# Swapping side chains on a minibinder for an archaeal phosphodiesterase

The target is RNA 2',3'-cyclic phosphodiesterase from a Micrarchaeota archaeon.

Target sequence: MSRKGNKKQWGNALPIHMVRCFIAVKLGEEIEAPLRELQNKAKQLDIDASFPSDFHCTLAFLGELYEDQVEKTKERLEKLQLKQTQVEVKGVGFFPNGKFIRVFWAGVKGLDEMQNSIAKALRHREEFLGHVTIARIKNPGNLSQLREIAKAYEEKEFGTTTISGVALFKSVLTAQGPQHEELFVKKLS

Starting binder sequence: SLEEFLNTPEGKKALKDFIAIFKWYVREIKKAAKKKGGKDPEKLKKVLKELKKEFIESLKFLPYVFQ

Structure prediction before any mutation:
């Protein structure tokens, strides 16, 4: 597969038939409205950041998968018995931390058992901290006001909701940032 | 794990971005030290050593930064 332009490097391997995938849940309009209000406060700051248009809580980042691995993932998710689960969305934080801020997020509690079941079914072990991304910081300058917002929201309760579906997403990088396409939705019982 | 993530193209790009941000903080610290008279190189060295330690400790969160 050709690289872009005349700058193709000999020896570089391109992924063939690979799809960048992750598994996530959506939080519903009652939760997304106050998250959007927080996001709008962050948008008013003079910071270099991107702001996801869709809110979700990622349960597993699968990376680049071949098409047959995507189909196997769908099959394993279809066979998995998952129940509807209550979650609480509360508080905010930063990844990796408050000094080297790259992600501003809201906390999601209640998904540990679901995430563990999915991780076991997919044989995909990772540490898990439930969160919803509000902003991704492109450059670190001028973040003091964001830190003040985060302090004000430290104990903010965004609400509770019932998770009734788990989705497998394809992620495509565009000039406007990642775009997500839903490949499969598993309804929960 | 962090090691598995860093072996992916996404992980390599994320690490490159982290390193660029670390370098930005180094430059800002050096600028601030110069404004304060700039004649205490042992204090500057200590601050930069601590920044490097915090950067290394933050790498375990790199997968969360990607998505």
């Amino acid at each position: 597969m050709s690289r872009k332009g005349n700058k193709k490097q000999w020896g570089n391997a391109l992924p063939i038939h690979m799809v960048r995938c992750f598994i996530a849940v959506k939080l519903g309009e009652e939760i997304e409205a106050p998250l959007r209000e927080l996001q709008n406060k962050a948008k008013q700051l003079d910071i270099d950041a991107s702001f996801p248009s869709d809110f979700h809580c990622t349960l597993a980042f699968l990376g680049e998968l071949y098409e047959d691995q995507v189909e196997k993932t769908k099959e394993r998710l279809e066979k998995l018995q998952l129940k509807q689960t209550q979650v609480e969305v509360k508080g905010v934080g930063f990844f990796p931390n408050g000094k080297f801020i790259r992600v501003f997020w809201a906390g999601v509690k209640g998904l540990d058992e679901m995430q563990n079941s999915i991780a076991k079914a997919l044989r995909h072990r990772e540490e898990f901290l439930g969160h919803v991304t509000i902003a991704r910081i492109k450059n670190p300058g001028n973040l003091s006001q964001l830190r003040e917002i985060a302090k004000a929201y430290e104990e903010k309760e965004f609400g509770t909701t019932t998770i009734s579906g788990v989705a497998l997403f394809k992620s495509v990088l565009t000039a406007q940032g990642p775009q997500h396409e839903e490949l499969f939705v598993k309804k929960l019982s | 794990s962090l090691e598995e993530f860093l072996n992916t193209p996404e992980g390599k790009k994320a690490l490159k971005d982290f390193i660029a941000i670390f370098k930005w903080y180094v430059r800002e610290i050096k600028k601030a030290a110069k404004k304060k008279g700039g004649k205490d190189p042992e204090k500057l060295k200590k601050v930069l050593k601590e920044l490097k330690k915090e950067f290394i400790e933050s790498l375990k969160f790199l997968p969360y930064v990607f998505q």

All structures and binding changes here came from a model's predictions for each variant, not from measurements.

Design 1. The variant with aspartate in place of the binder's Glu54, set against the starting design, was predicted to bind equally well. This third-helix residue still touched the target's Lys99 and formed a salt bridge with it, so the shorter acid apparently reached far enough.

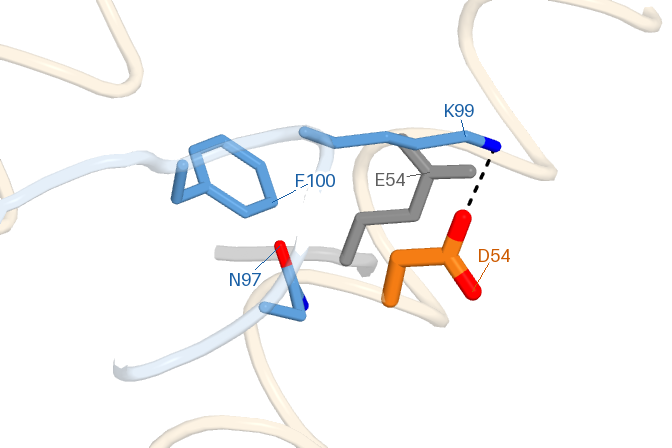
Aspartate in place of Glu54 near the target's Lys99, with the old side chain gray, the new one orange and target residues blue. These views use one predicted model apiece and draw its polar contacts as dashes; a bond that most other predictions lack is treated as absent in the text.

Design 2. Isoleucine in place of Gln67 tended to leave predicted binding alone. The binder's last residue had only grazed the target. Isoleucine settled against the target's Thr58 and Phe61 and made a backbone hydrogen bond to Arg136, without evident benefit.

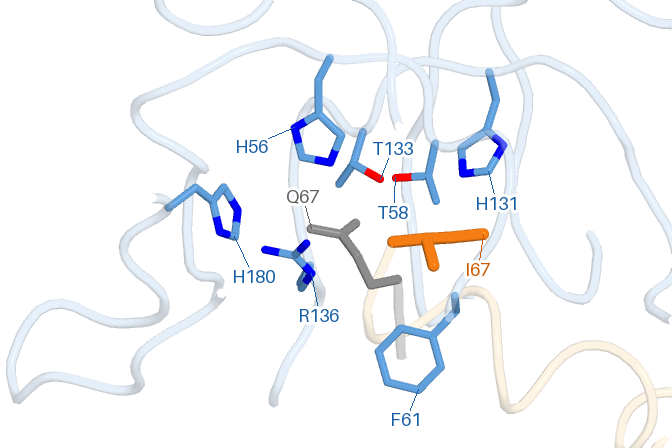
Isoleucine in place of Gln67, near the target's Thr58, Phe61 and Arg136.

Design 3. For leucine in place of Tyr25 and tryptophan in place of Phe55, the prediction was no difference. On the second helix, Leu25 lost tyrosine's contact with the target's Pro140 and its hydrogen bond to the Lys99 backbone. Both new residues still touched the target's Phe100, which may have sufficed.

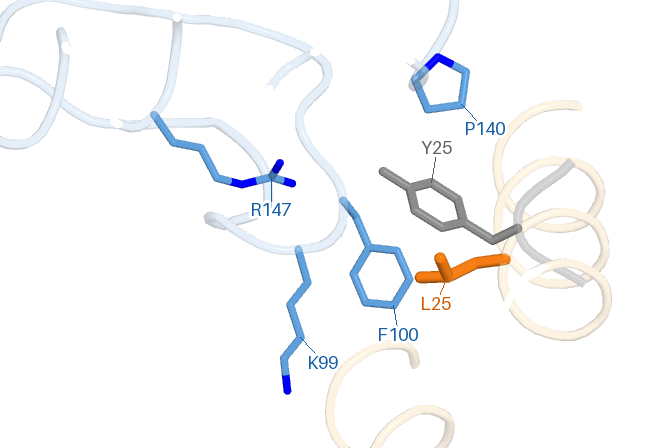
Leucine in place of Tyr25, near the target's Lys99, Phe100 and Pro140.

Design 4. With alanine in place of Val65 and methionine in place of Gln67, predicted affinity held steady. The small alanine lost the target's Phe95 but kept Arg102 and a backbone bond to Arg136. Methionine gained contacts with the target's His56, Thr58 and Phe61, so loss and gain may have cancelled.

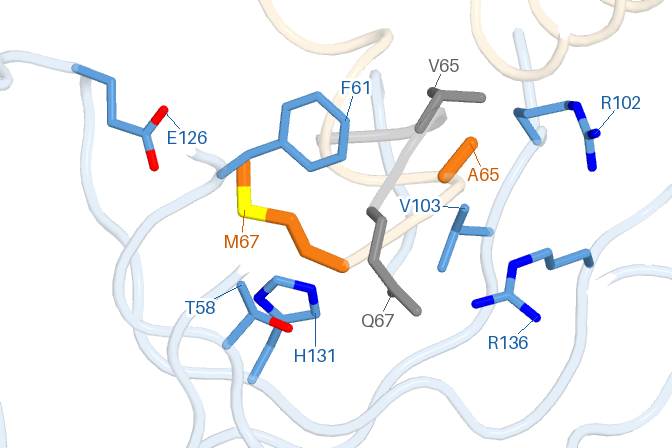
Methionine in place of Gln67 and alanine in place of Val65, near the target's Thr58, Phe61, Arg102 and Arg136.

Design 5. The variant with isoleucine in place of Glu54 and valine in place of the binder's Phe61 was a weaker predicted binder. The model could not place it confidently. Isoleucine could not form the salt bridge to the target's Lys99, and valine offered less surface for its Pro96; either might have mattered.

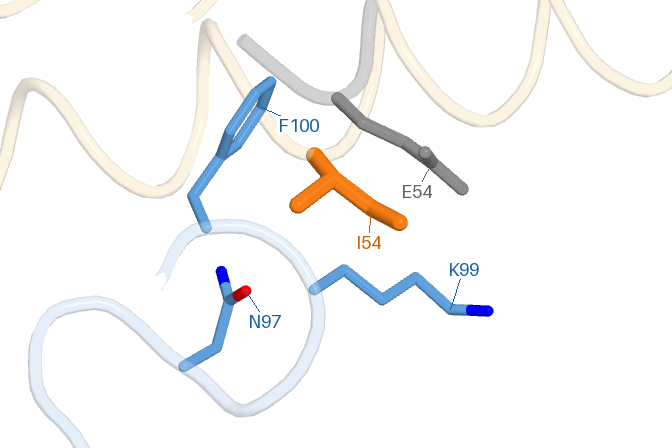
Isoleucine in place of Glu54, near the target's Asn97, Lys99 and Phe100.

Design 6. Aspartate in place of Glu10, together with proline in place of Tyr64, tended to worsen predicted binding. Again no reliable arrangement emerged. Glu10 had paired with the target's Arg20, while Tyr64 had touched its Phe95 and Leu129 and bonded to the Glu127 backbone. Proline removes that ring and can disrupt a helix, making it a plausible but unproven cause.

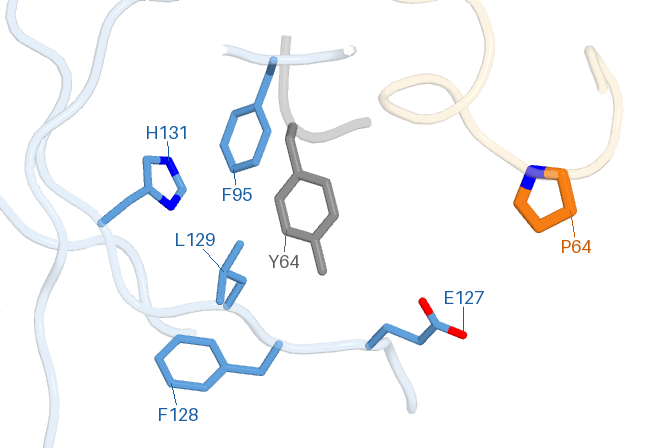
Proline in place of Tyr64, laid onto the earlier design's pose, near the target's Phe95, Glu127 and Leu129.

Design 7. For phenylalanine in place of Glu10 and tyrosine in place of the binder's Phe61, the computed call was no difference. Phe10 traded the salt bridge with the target's Arg20 for contact with the target's Phe61. Tyr61 kept the target's Pro96 and added Phe95. The salt bridge seemed dispensable in this combination.

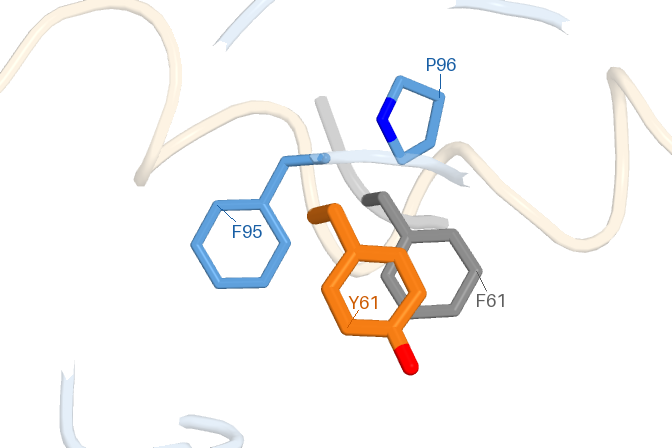
Tyrosine in place of the binder's Phe61, beside the target's Phe95 and Pro96.

Design 8. With valine in place of Ile21 and isoleucine in place of Phe66, predicted affinity rose, and this became the running best. Val21 still touched the target's Arg102 and Pro140, and Ile66 its Phe61. Smaller side chains may have fitted more comfortably, but the retained contacts did not reveal which swap helped.

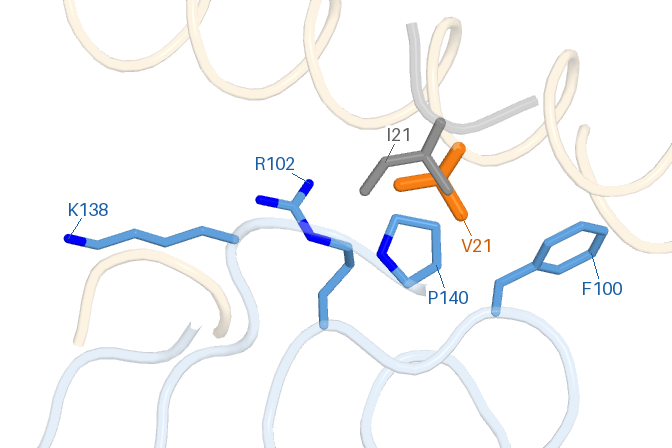
Valine in place of Ile21, near the target's Arg102 and Pro140.

Design 9. The variant with leucine in place of Trp24, set against the running best, was a far stronger predicted binder and was carried forward. Tryptophan had covered the target's Pro140 and Gly141; leucine touched only Pro140. The neighboring Tyr25 moved its hydrogen bond from the backbone of the target's Lys99 to that of Ile101. Removing bulk probably let the second helix seat better.

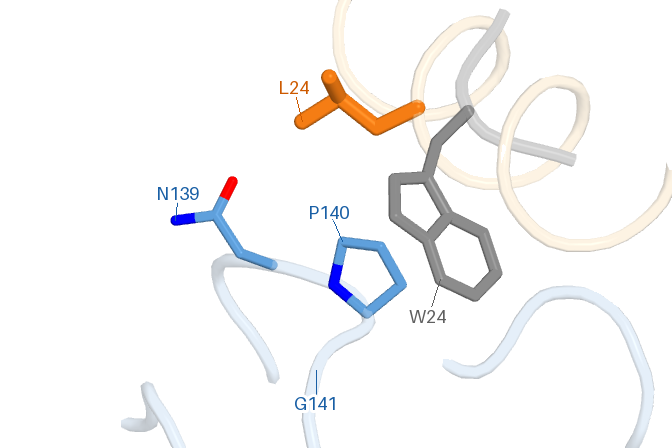
Leucine in place of Trp24, near the target's Pro140 and Gly141.

Design 10. Tyrosine in place of Leu24, with histidine in place of Tyr64, worsened predicted binding greatly. Tyr24 still touched the target's Pro140, but the bond from Tyr25 to the target's Ile101 disappeared. His64 kept the target's Phe95, His131 and Glu127 while losing Phe128, Leu129 and Arg136. Both swaps could have contributed.

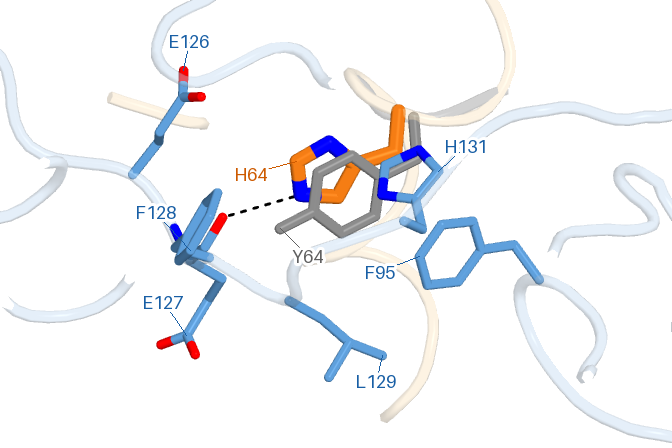
Histidine in place of Tyr64, near the target's Phe95, His131 and Glu127 to Leu129.

Design 11. For isoleucine in place of Lys30 and leucine in place of Phe55, the computed call was better, giving a new running best. Neither new residue contacted the target consistently, so the effect was probably indirect. Elsewhere, the binder's Phe5 gained the target's Gly63 and Glu64, and Ile29 reached its Lys99, while Glu10 lost its salt bridge to Arg20.

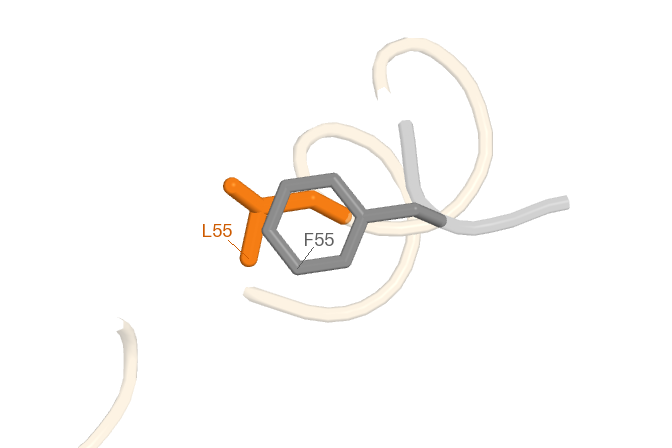
Leucine in place of Phe55, with no target residue close enough to be drawn.

Design 12. With phenylalanine in place of Leu55, predicted affinity held steady, and leucine stayed. Neither residue made lasting contact with the target. This reversal pointed to Ile30 as the likelier source of the previous gain, although its contacts offered no explanation.

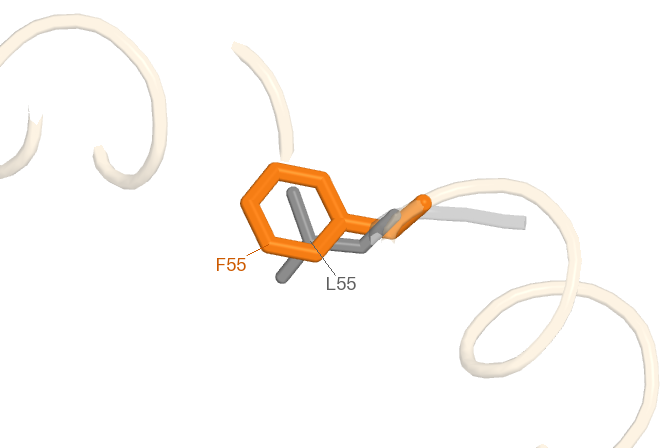
Phenylalanine in place of Leu55, with no target residue near enough to show.

Design 13. The variant with phenylalanine in place of Tyr25 was a far weaker predicted binder than the running best. Without the hydroxyl, the hydrogen bond to the target's Ile101 backbone vanished and the binder shifted. The ring kept the target's Phe100 and gained Pro96, but left Lys99, Ile101, Pro140 and Leu143. Since leucine had been tolerated in design 3, the hydroxyl may have become important only in the later arrangement.

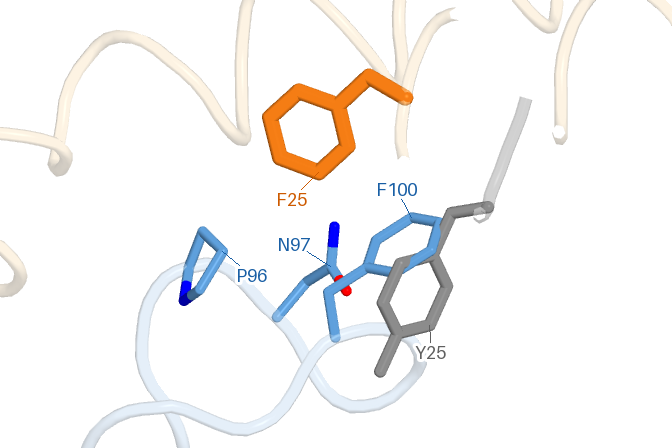
Phenylalanine in place of Tyr25, with the old binder laid onto the new pose, near the target's Pro96 and Phe100.

Design 14. Aspartate in place of Glu54, with lysine in place of Pro63, sharply worsened predicted binding. Asp54 kept its salt bridge to the target's Lys99 but lost Phe100. Lys63 still touched the target's Phe61 and added a salt bridge to Glu126. Aspartate had been harmless in design 1, so losing proline's rigidity was a suspect, though the binder had changed since then.

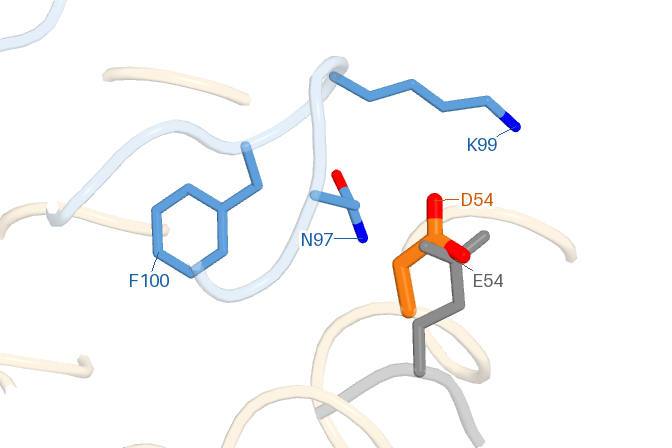
Aspartate in place of Glu54, near the target's Lys99 and Phe100.

Design 15. For leucine in place of the binder's Ser58, the prediction was worse binding. Leucine kept the target's Pro96 and added Phe100, but Tyr25 lost its bond to the target's Ile101, and Phe5 lost the target's Gly63 and Glu64. The larger residue may have pushed the third helix outward.

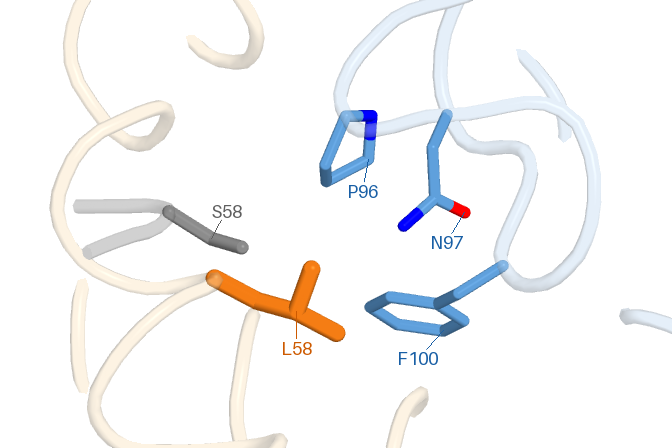
Leucine in place of Ser58, near the target's Pro96 and Phe100.

Design 16. With aspartate in place of both Glu10 and Phe18, predicted affinity fell. Asp10 paired with the target's Arg20 while staying near its like-charged Glu64, and Asp18 paired with Arg102, which phenylalanine had only brushed. The new salt bridges did not explain the decline; replacing a hydrophobic ring with a charge may have upset the binder's own packing.

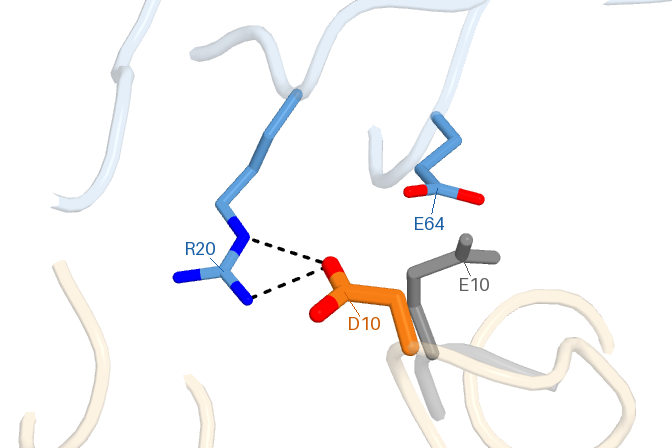
Aspartate in place of Glu10, near the target's Arg20 and Glu64.

Design 17. The variant with phenylalanine in place of Leu24, set against the running best, was predicted to bind much more weakly. It still touched the target's Pro140, but Tyr25 lost the target's Leu143, and contacts slipped at both ends of the binder. Together with the tryptophan and tyrosine results, this suggested that aromatic rings were too bulky here.

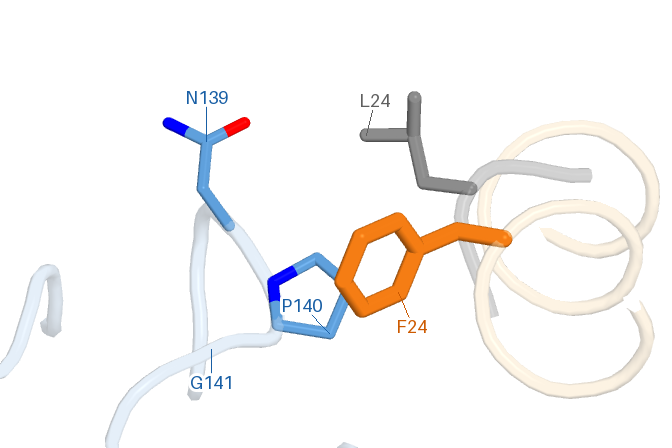
Phenylalanine in place of Leu24, near the target's Asn139, Pro140 and Gly141.

Design 18. Leucine in place of the binder's Phe22, with phenylalanine in place of Ile66, worsened predicted binding greatly. Leu22 kept the target's Phe100. Phe66 lost isoleucine's contact with the target's Phe61 and its backbone bond to Arg20, and Phe5 also lost contacts. This agreed with design 8 in favoring isoleucine, but neither design tested that swap alone.

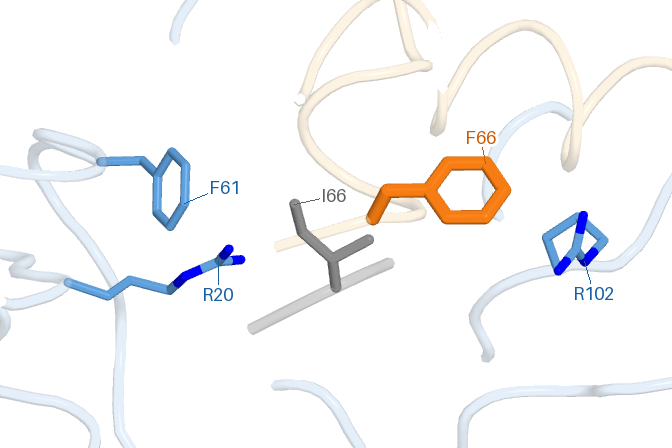
Phenylalanine in place of Ile66, near the target's Arg20, Phe61 and Arg102.

The best overall was design 11, which carried Val21, Leu24, Ile30, Leu55 and Ile66. It was predicted to bind far better than the start, with a confidently modelled interface.

Final binder sequence: SLEEFLNTPEGKKALKDFIAVFKLYVREIIKAAKKKGGKDPEKLKKVLKELKKELIESLKFLPYVIQ

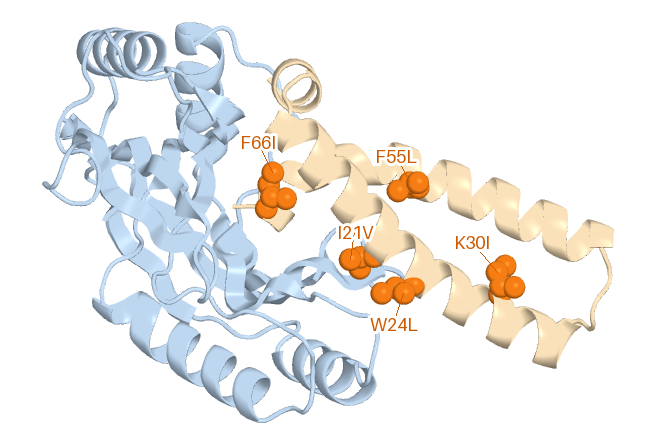
The final complex, with the target pale blue, the binder pale orange and side chains that differ from the start as orange spheres.

The predictions most clearly favored two neighbors on the binder's second helix: leucine at 24 against the target's Pro140, and tyrosine at 25, lying along its Phe100 and bonding to the Ile101 backbone. On the third helix they favored a small residue at 58 beside the target's Pro96. Evidence from paired swaps also supported an acid at 54 for the target's Lys99, aromatic rings at 61 and 64 around its Phe95, proline at 63, and branched aliphatic residues at 21, 30 and 66. Positions 55 and 67 looked tolerant.

The predictions argued against a ring at 24, added bulk at 58, and removing the hydroxyl at 25 from the final design. Extra salt bridges did not ensure better modelled binding, and several weaker designs lost the contact between the binder's Phe5 and the target's Gly63. This target appeared to favor side chains sized to let the whole binder stay seated.